How can a small protein satisfy both the polar backbone of an exposed strand and the aromatic surface beside it? That is the problem posed by this site on an acyl-CoA thioesterase from Alphaproteobacteria. Strand edges need well-aligned hydrogen bonds, tyrosine rings offer broad faces to cover, and charged groups are costly to take out of water. Nothing here is measured experimentally: structures and binding effects alike are computational predictions.

The target sequence is MKPFAQEFEFARALGLQMVERGDGRCTMAIDVERQRHFSPQGAAHGGVAYSLADTAMGGALTSLLGADQWCATLEIKFNYHVRVGEGRLTCEAAVLHRGKRVANIDARLYQDGRLVSSANGNFAIFAAPVAAPPAAK

The starting 65-residue minibinder is MSERVEGPGYRIDYELARRPDGSRTLFVVVTFFLPDGTAVRHSVRIDDALPDDADFVVAFLLARH

Predicted structure:
């Protein structure tokens, strides 16, 4: 089972596209459109790039996890370096280190060959909750 | 230059850095406090920030959480 499904459905509503996923890597893309993704100030909403990266990082990690494992964000550092314009935005995410309970994941976002954003995050890995939700104690 | 906003189960910290050329870098940290005592942190840096940039990122993070 992929705990990813609900997150990906929200991402699909934004127009996120899966390009490639496997072996601890995930590449995703979005075709950024003024009518759909821009703020009144003439730049893509910051949520577009963030959502693309967050989803791609989750995709990368879950490509290494079994059906009995879930992951959850512990922390993400996200950098907006350059404004995102209209056109194709891509994100390349990779698991840099997978420990037993925590993984570190990198993400780099490109538009027109230029690095526009970058992120790194730590994600918890744990057994999928079946009968004992996280707040059971 | 710095500000903290608190809400139910979260805290938002803002810091604005102004450069000599008039450009701005904005740092935003959104911390979610989960019932089990875990704190989840999203740290965001925005180069050449516009006035509304933080609002969109914060709104997105709060809506997804």
């Amino acid at each position: 089972m992929k705990p990813f499904a609900q997150e990906f459905e929200f991402a699909r509503a934004l127009g996120l596209q899966m390009v490639e996923r496997g072996d601890g890597r995930c590449t995703m893309a979005i075709d950024v459109e003024r009518q759909r993704h821009f703020s009144p100030q003439g730049a893509a909403h910051g949520g577009v790039a963030y959502s693309l990266a967050d989803t791609a990082m989750g995709g990368a990690l879950t490509s290494l996890l079994g059906a009995d494992q879930w992951c959850a964000t512990l922390e993400i550092k996200f950098n907006y370096h350059v404004r995102v314009g209209e056109g194709r935005l891509t994100c390349e995410a990779a698991v840099l280190h997978r420990g037993k309970r925590v993984a570190n994941i990198d993400a780099r976002l490109y538009q027109d060959g230029r690095l526009v954003s970058s992120a790194n995050g730590n994600f918890a890995i744990f057994a999928a909750p079946v009968a004992a939700p996280p707040a059971a104690k | 230059m710095s500000e903290r906003v608190e809400g139910p189960g979260y805290r938002i910290d803002y810091e604005l850095a102004r450069r000599p050329d008039g450009s701005r870098t904005l740092f935003v940290v959104v911390t979610f406090f989960l019932p089990d005592g875990t704190a989840v942190r999203h740290s965001v840096r925005i180069d050449d920030a516009l006035p509304d940039d933080a609002d969109f990122v914060v709104a997105f993070l709060l809506a997804r959480h």

In the starting model, the binder's fourth strand pairs with the target's backbone from Leu74 to Tyr80, while its helix lies across the target's Gly47 and Tyr50. Each round makes an edit to the baseline, meaning the best binder so far.

Is asparagine in place of Arg41 likely to hurt the interaction? Yes, predicted binding weakens, so arginine stays. Both residues make backbone hydrogen bonds to the target's Leu74 and Ile76, but the short, neutral asparagine loses arginine's packing and salt bridge with the target's Glu75. That may contribute, as may contacts lost elsewhere with the target's His81 and Gln41.

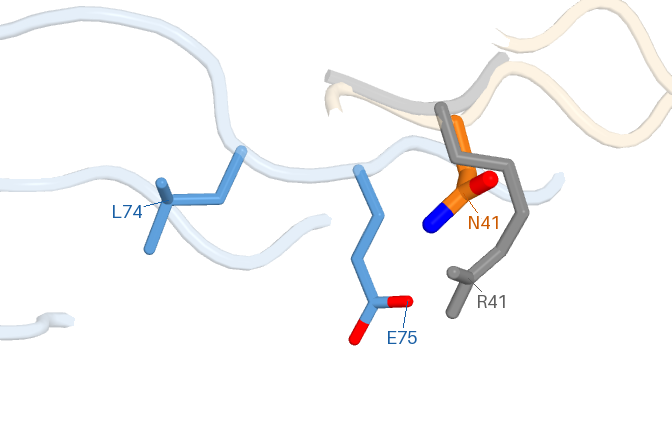
Asparagine (orange) in place of Arg41 (gray), with the target's Leu74 and Glu75 in blue. Throughout, dashed lines are the polar contacts of just the one model drawn; only those that persist from model to model count as bonds in the text.

Does methionine in place of Phe56 improve the fit at the interface? Yes, modelled binding improves, and this becomes the baseline. From the helix, phenylalanine rests against the target's Ser39, whereas methionine also reaches its His45. A flexible chain may follow these loops better than a rigid ring, even though the binder's Val40 and Asp52 lose contacts.

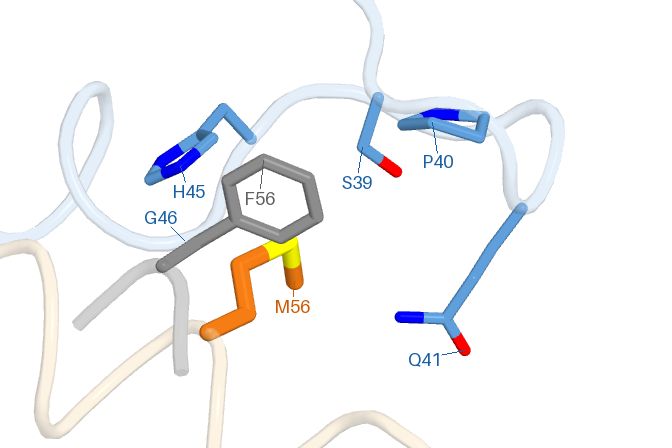
Methionine in place of Phe56, near the target's Ser39, Gln41 and His45.

Would the binder bind better or worse with glutamine in place of Leu61? Far worse, by prediction, and the edit is dropped. Leucine on the helix leans against the target's Tyr50; with glutamine, no reliable bound arrangement emerges. A polar amide is probably a poor cover for that ring.

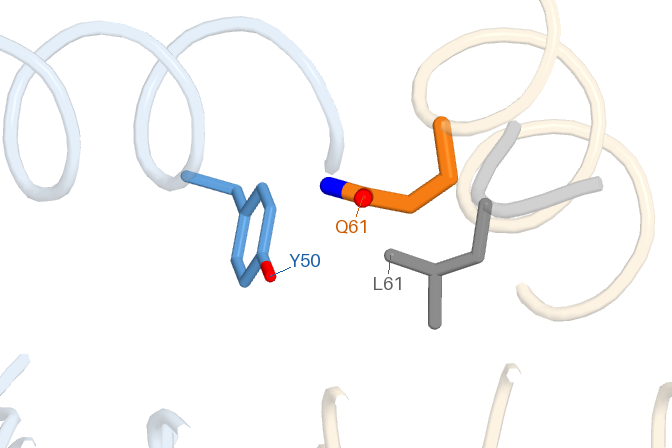
Glutamine in place of Leu61, beside the target's Tyr50.

Is leucine in place of His42 likely to harm binding? Yes, the predicted loss is large, and histidine stays. This strand residue lies against the target's Tyr50 and hydrogen-bonds to it. Leucine does neither, only grazing the target's Thr73 and Ile76, which suggests that a polar ring suits this spot.

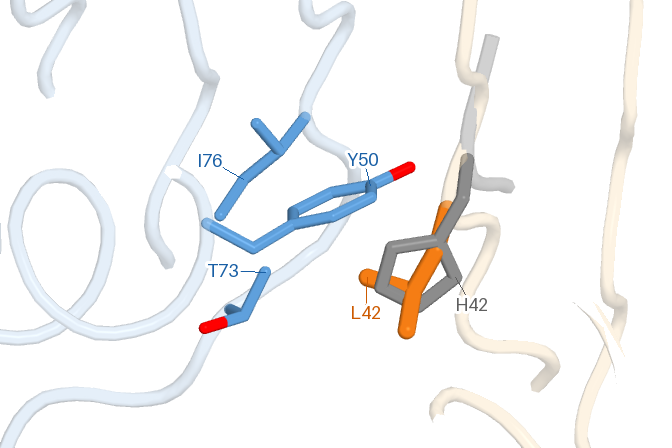
Leucine in place of His42, with the target's Tyr50, Thr73 and Ile76.

Does phenylalanine in place of His42 make the surfaces more complementary? No, computed binding worsens, so the baseline stands. Phenylalanine contacts the target's Tyr50, Thr73 and Ile76 but cannot supply histidine's hydrogen bond. Since it costs less than leucine, ring packing and the hydrogen bond both seem to matter.

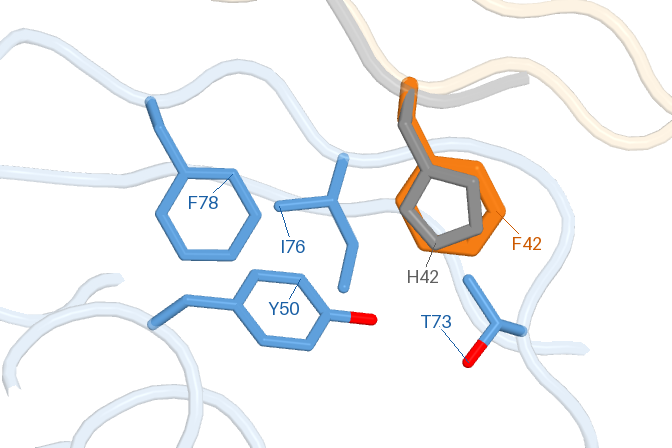
Phenylalanine in place of His42, among the target's Tyr50, Thr73, Ile76 and Phe78.

Would binding be better or worse with aspartate in place of Ala39? Neither: it is expected to be similar, and alanine is kept. Either residue at this strand position only brushes the target's Leu74, so the new charge probably stays in water. The binder's Asp47 loses a hydrogen bond to the target's His81 without evident cost.

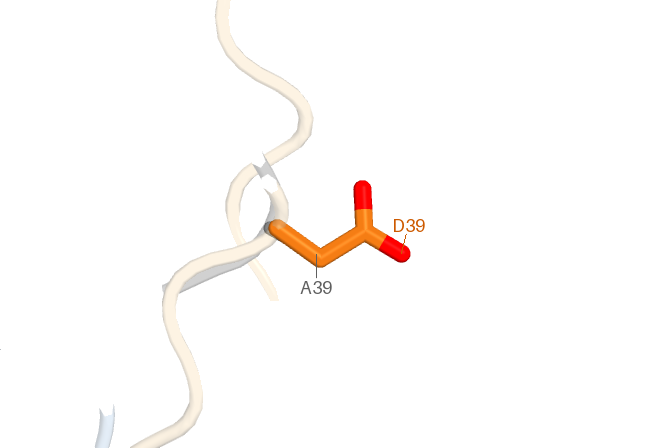
Aspartate in place of Ala39, with no target residue near enough to draw.

Is proline in place of Ser43 likely to hurt the interaction? Yes, severely in the prediction, and it is discarded. Serine's backbone hydrogen-bonds to the target's Ile76 and Phe78, and the residue contacts its Lys77. The proline variant cannot be placed with any certainty. Proline lacks an amide hydrogen and restricts the backbone, so it presumably breaks the strand pairing.

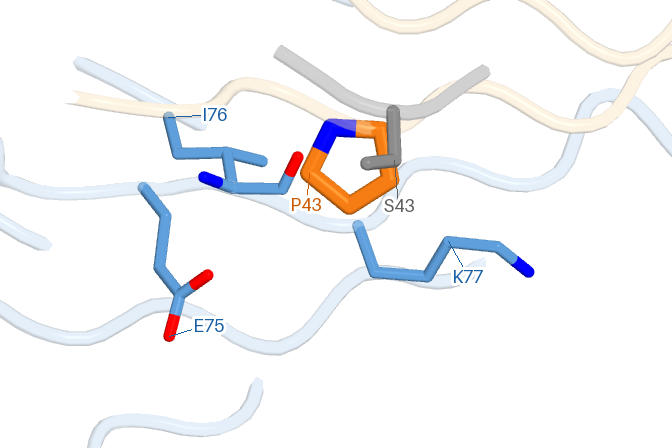
Proline in place of Ser43, overlaid on the earlier design's pose by the target's Glu75, Ile76 and Lys77.

Does histidine in place of Arg41 improve the interface? No, predicted binding worsens, and arginine remains. The backbone bonds to the target's Leu74 and Ile76 persist, and this baseline's model has no salt bridge here to lose. Elsewhere some packing is gained while the binder's Asp47 loses its hydrogen bond to the target's His81. The contacts do not clearly explain the result.

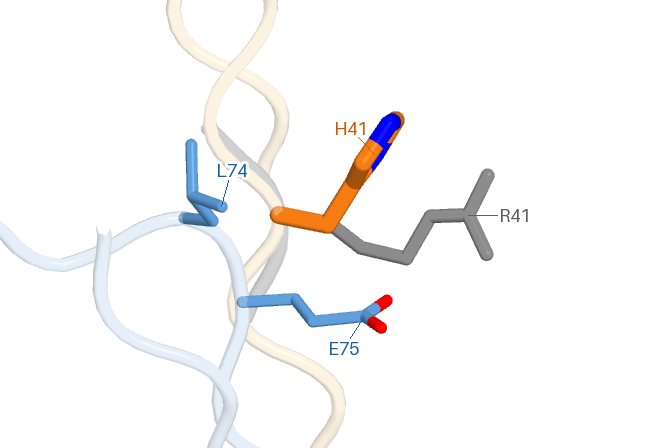
Histidine in place of Arg41, beside the target's Leu74 and Glu75.

Would the binder do better or worse with methionine in place of Val57? Better, according to the prediction, and the edit joins the baseline. Valine on the helix scarcely reaches the target's Tyr80, while methionine settles against both that ring and the target's Gly46. The longer chain seems to fill spare room, outweighing a lost hydrogen bond to the target's His81.

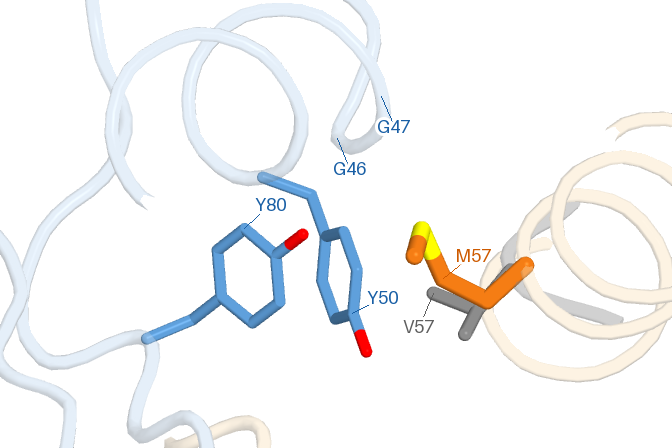
Methionine in place of Val57, among the target's Gly46, Gly47, Tyr50 and Tyr80.

Is glutamate in place of Phe60 likely to weaken binding? Yes, the computed loss is large, so phenylalanine stays. Its ring extends from the helix over the target's Gly47 and Tyr50, and glutamate keeps only the glycine contact. Putting a charge on this largely nonpolar patch probably costs far more than the binder's Asp52 recovers by hydrogen-bonding to the target's Gln41.

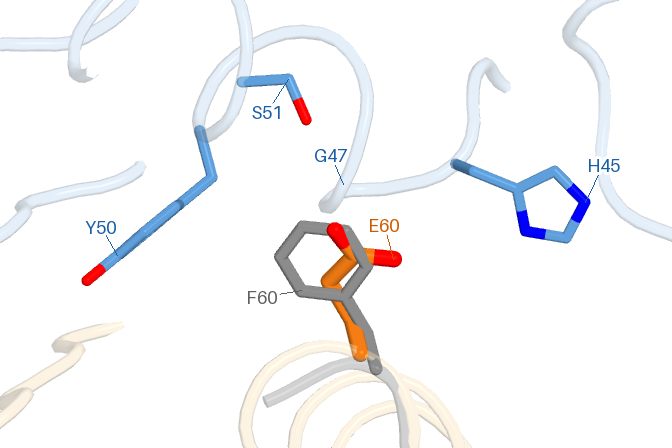
Glutamate in place of Phe60, with the target's His45, Gly47, Tyr50 and Ser51.

Does valine in place of Asp52 improve complementarity? No, modelled binding worsens greatly, and the edit is dropped. Aspartate, early in the helix, only skims the target's Gln41, whereas valine meets its Tyr80. Meanwhile the binder's loop residues Asp48 and Leu50 lose contacts with the target's Arg83 and Gln41, respectively. The new nonpolar contact may come at the price of shifting that loop.

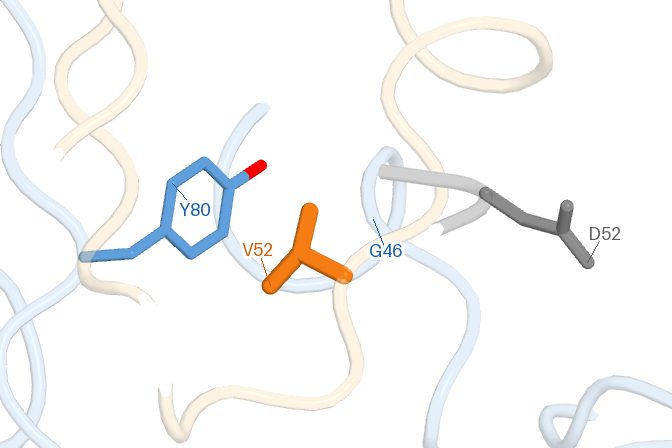
Valine in place of Asp52, with the old binder overlaid on the new pose near the target's Gly46 and Tyr80.

Would binding be better or worse with isoleucine in place of Phe60? Much worse, by prediction, so the baseline holds. Isoleucine touches the target's His45, Gly46 and Gly47 but gives up its Tyr50, and the binder's Asp48 and Met57 also lose contacts. Being nonpolar is apparently not enough here without the breadth of a ring.

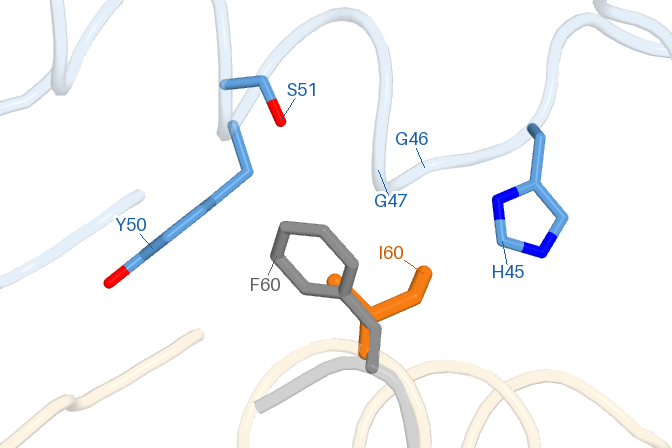
Isoleucine in place of Phe60, near the target's His45, Gly46, Gly47 and Tyr50.

Is isoleucine in place of Leu61 likely to hurt the interaction? Yes, predicted binding drops, and leucine is kept. Both isomers lie against the target's Tyr50, so the contacts offer no explanation. Isoleucine branches closer to the backbone, which may suit this helical position less well.

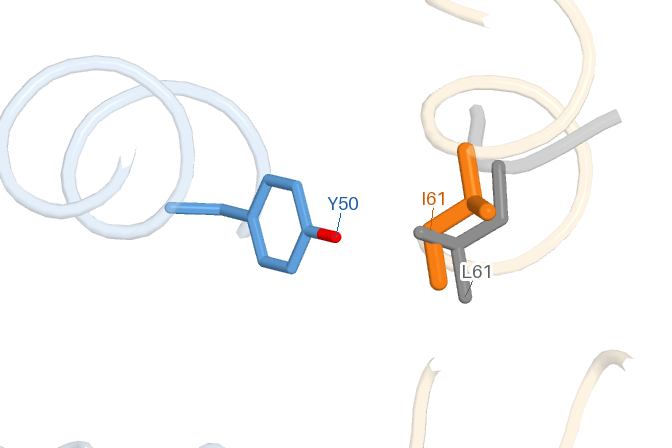
Isoleucine in place of Leu61, beside the target's Tyr50.

Does leucine in place of Val44 improve the fit? Yes, computed binding improves, giving a new baseline. This strand position trades contact with the target's Tyr80 for its Tyr50. The binder's Asp47 also regains its hydrogen bond to the target's His81, and the binder's Met57 reaches the target's Gly47. The extra length may let strand and helix seat more snugly.

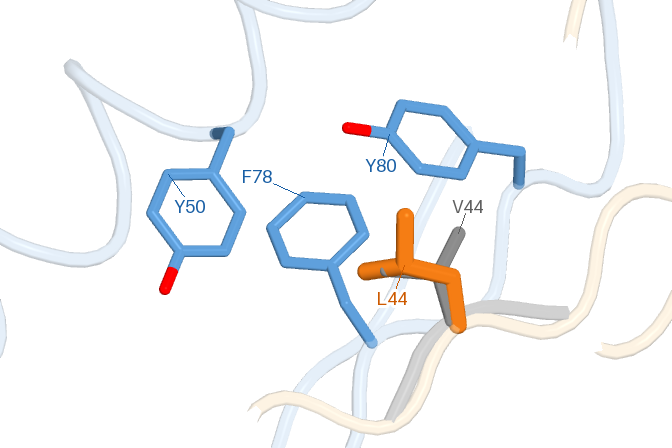
Leucine in place of Val44, with the target's Tyr50, Phe78 and Tyr80.

Would the binder bind better or worse with aspartate in place of Phe60? Far worse, the prediction says, and phenylalanine remains. The ring now spans the target's His45, Gly47 and Tyr50, while the aspartate variant yields no dependable complex. A short, charged side chain presumably cannot replace that broad cover.

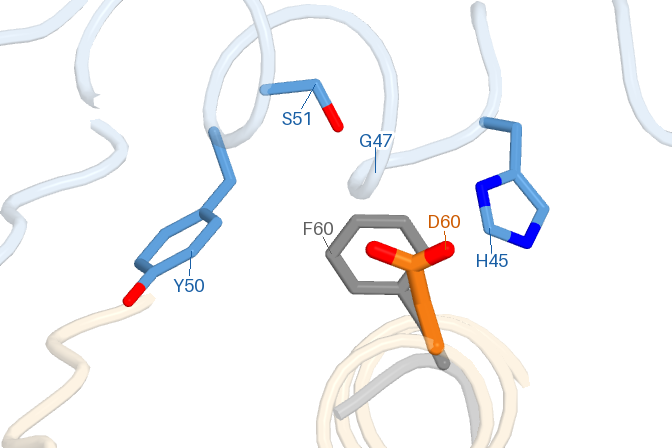
Aspartate in place of Phe60, near the target's His45, Gly47, Tyr50 and Ser51.

Is phenylalanine in place of Leu61 likely to harm binding? No, it is predicted to stay about the same, and the baseline keeps leucine. Either residue contacts the target's Tyr50. New packing elsewhere, on the target's Tyr80 and Phe10, may be offset by the binder's Asp47 losing its contacts with the target's His81.

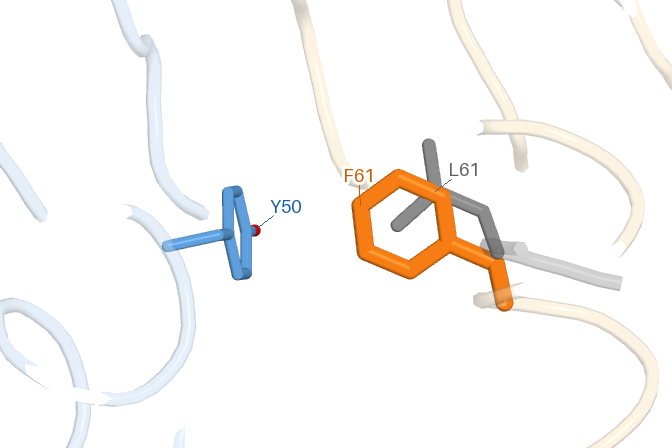
Phenylalanine in place of Leu61, beside the target's Tyr50.

Does lysine in place of Leu44 improve complementarity? No, predicted binding falls sharply, so leucine stays. Leucine nestles against the target's Tyr50, but with lysine the binder has no convincing placement. The likely reason is the cost of burying a charge in an aromatic patch.

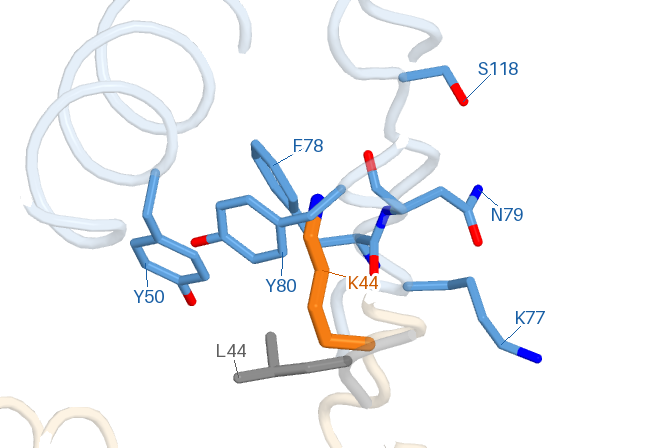
Lysine in place of Leu44, overlaid on the earlier design's pose near the target's Tyr50, Phe78 and Tyr80.

The best design overall carries methionine in place of Phe56, methionine in place of Val57 and leucine in place of Val44. It is predicted to bind far better than the start, with a confidently modelled interface.

Its sequence is MSERVEGPGYRIDYELARRPDGSRTLFVVVTFFLPDGTAVRHSLRIDDALPDDADMMVAFLLARH

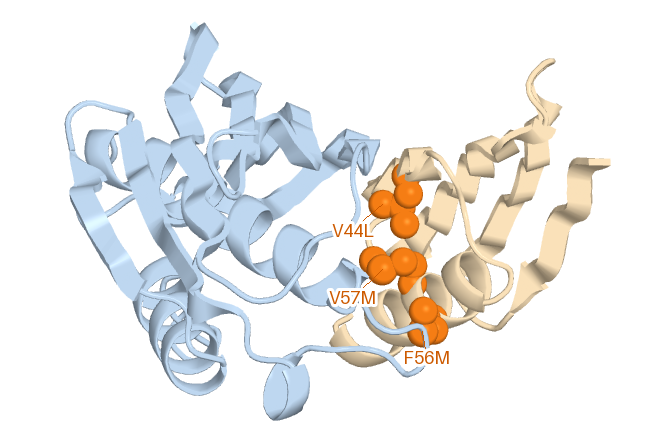
The whole final complex, with the target pale blue, the binder pale orange and side chains that differ from the start as orange spheres.

What, then, does this target want from a binder? The predictions favor an unbroken strand, with the binder's Arg41, Ser43, Arg45 and Asp47 pairing along the target's backbone from Leu74 to Tyr80. Around the target's Tyr50, they favor a hydrogen-bonding histidine at binder position 42, leucine at 44, an aromatic ring at 60, and leucine or phenylalanine at 61. Flexible methionines suit binder positions 56 and 57, reaching the target's His45 and Tyr80, respectively. In the final model, the binder's Arg41, Asp53 and Arg64 add salt bridges to the target's Glu75, Arg83 and Asp54, though only position 41 is tested.

The predictions disfavor proline at binder position 43, charge at 44 or 60, glutamine at 61, and isoleucine at 60 or 61. They also argue against trading Arg41 for a shorter polar residue, or His42 or Asp52 for a nonpolar one.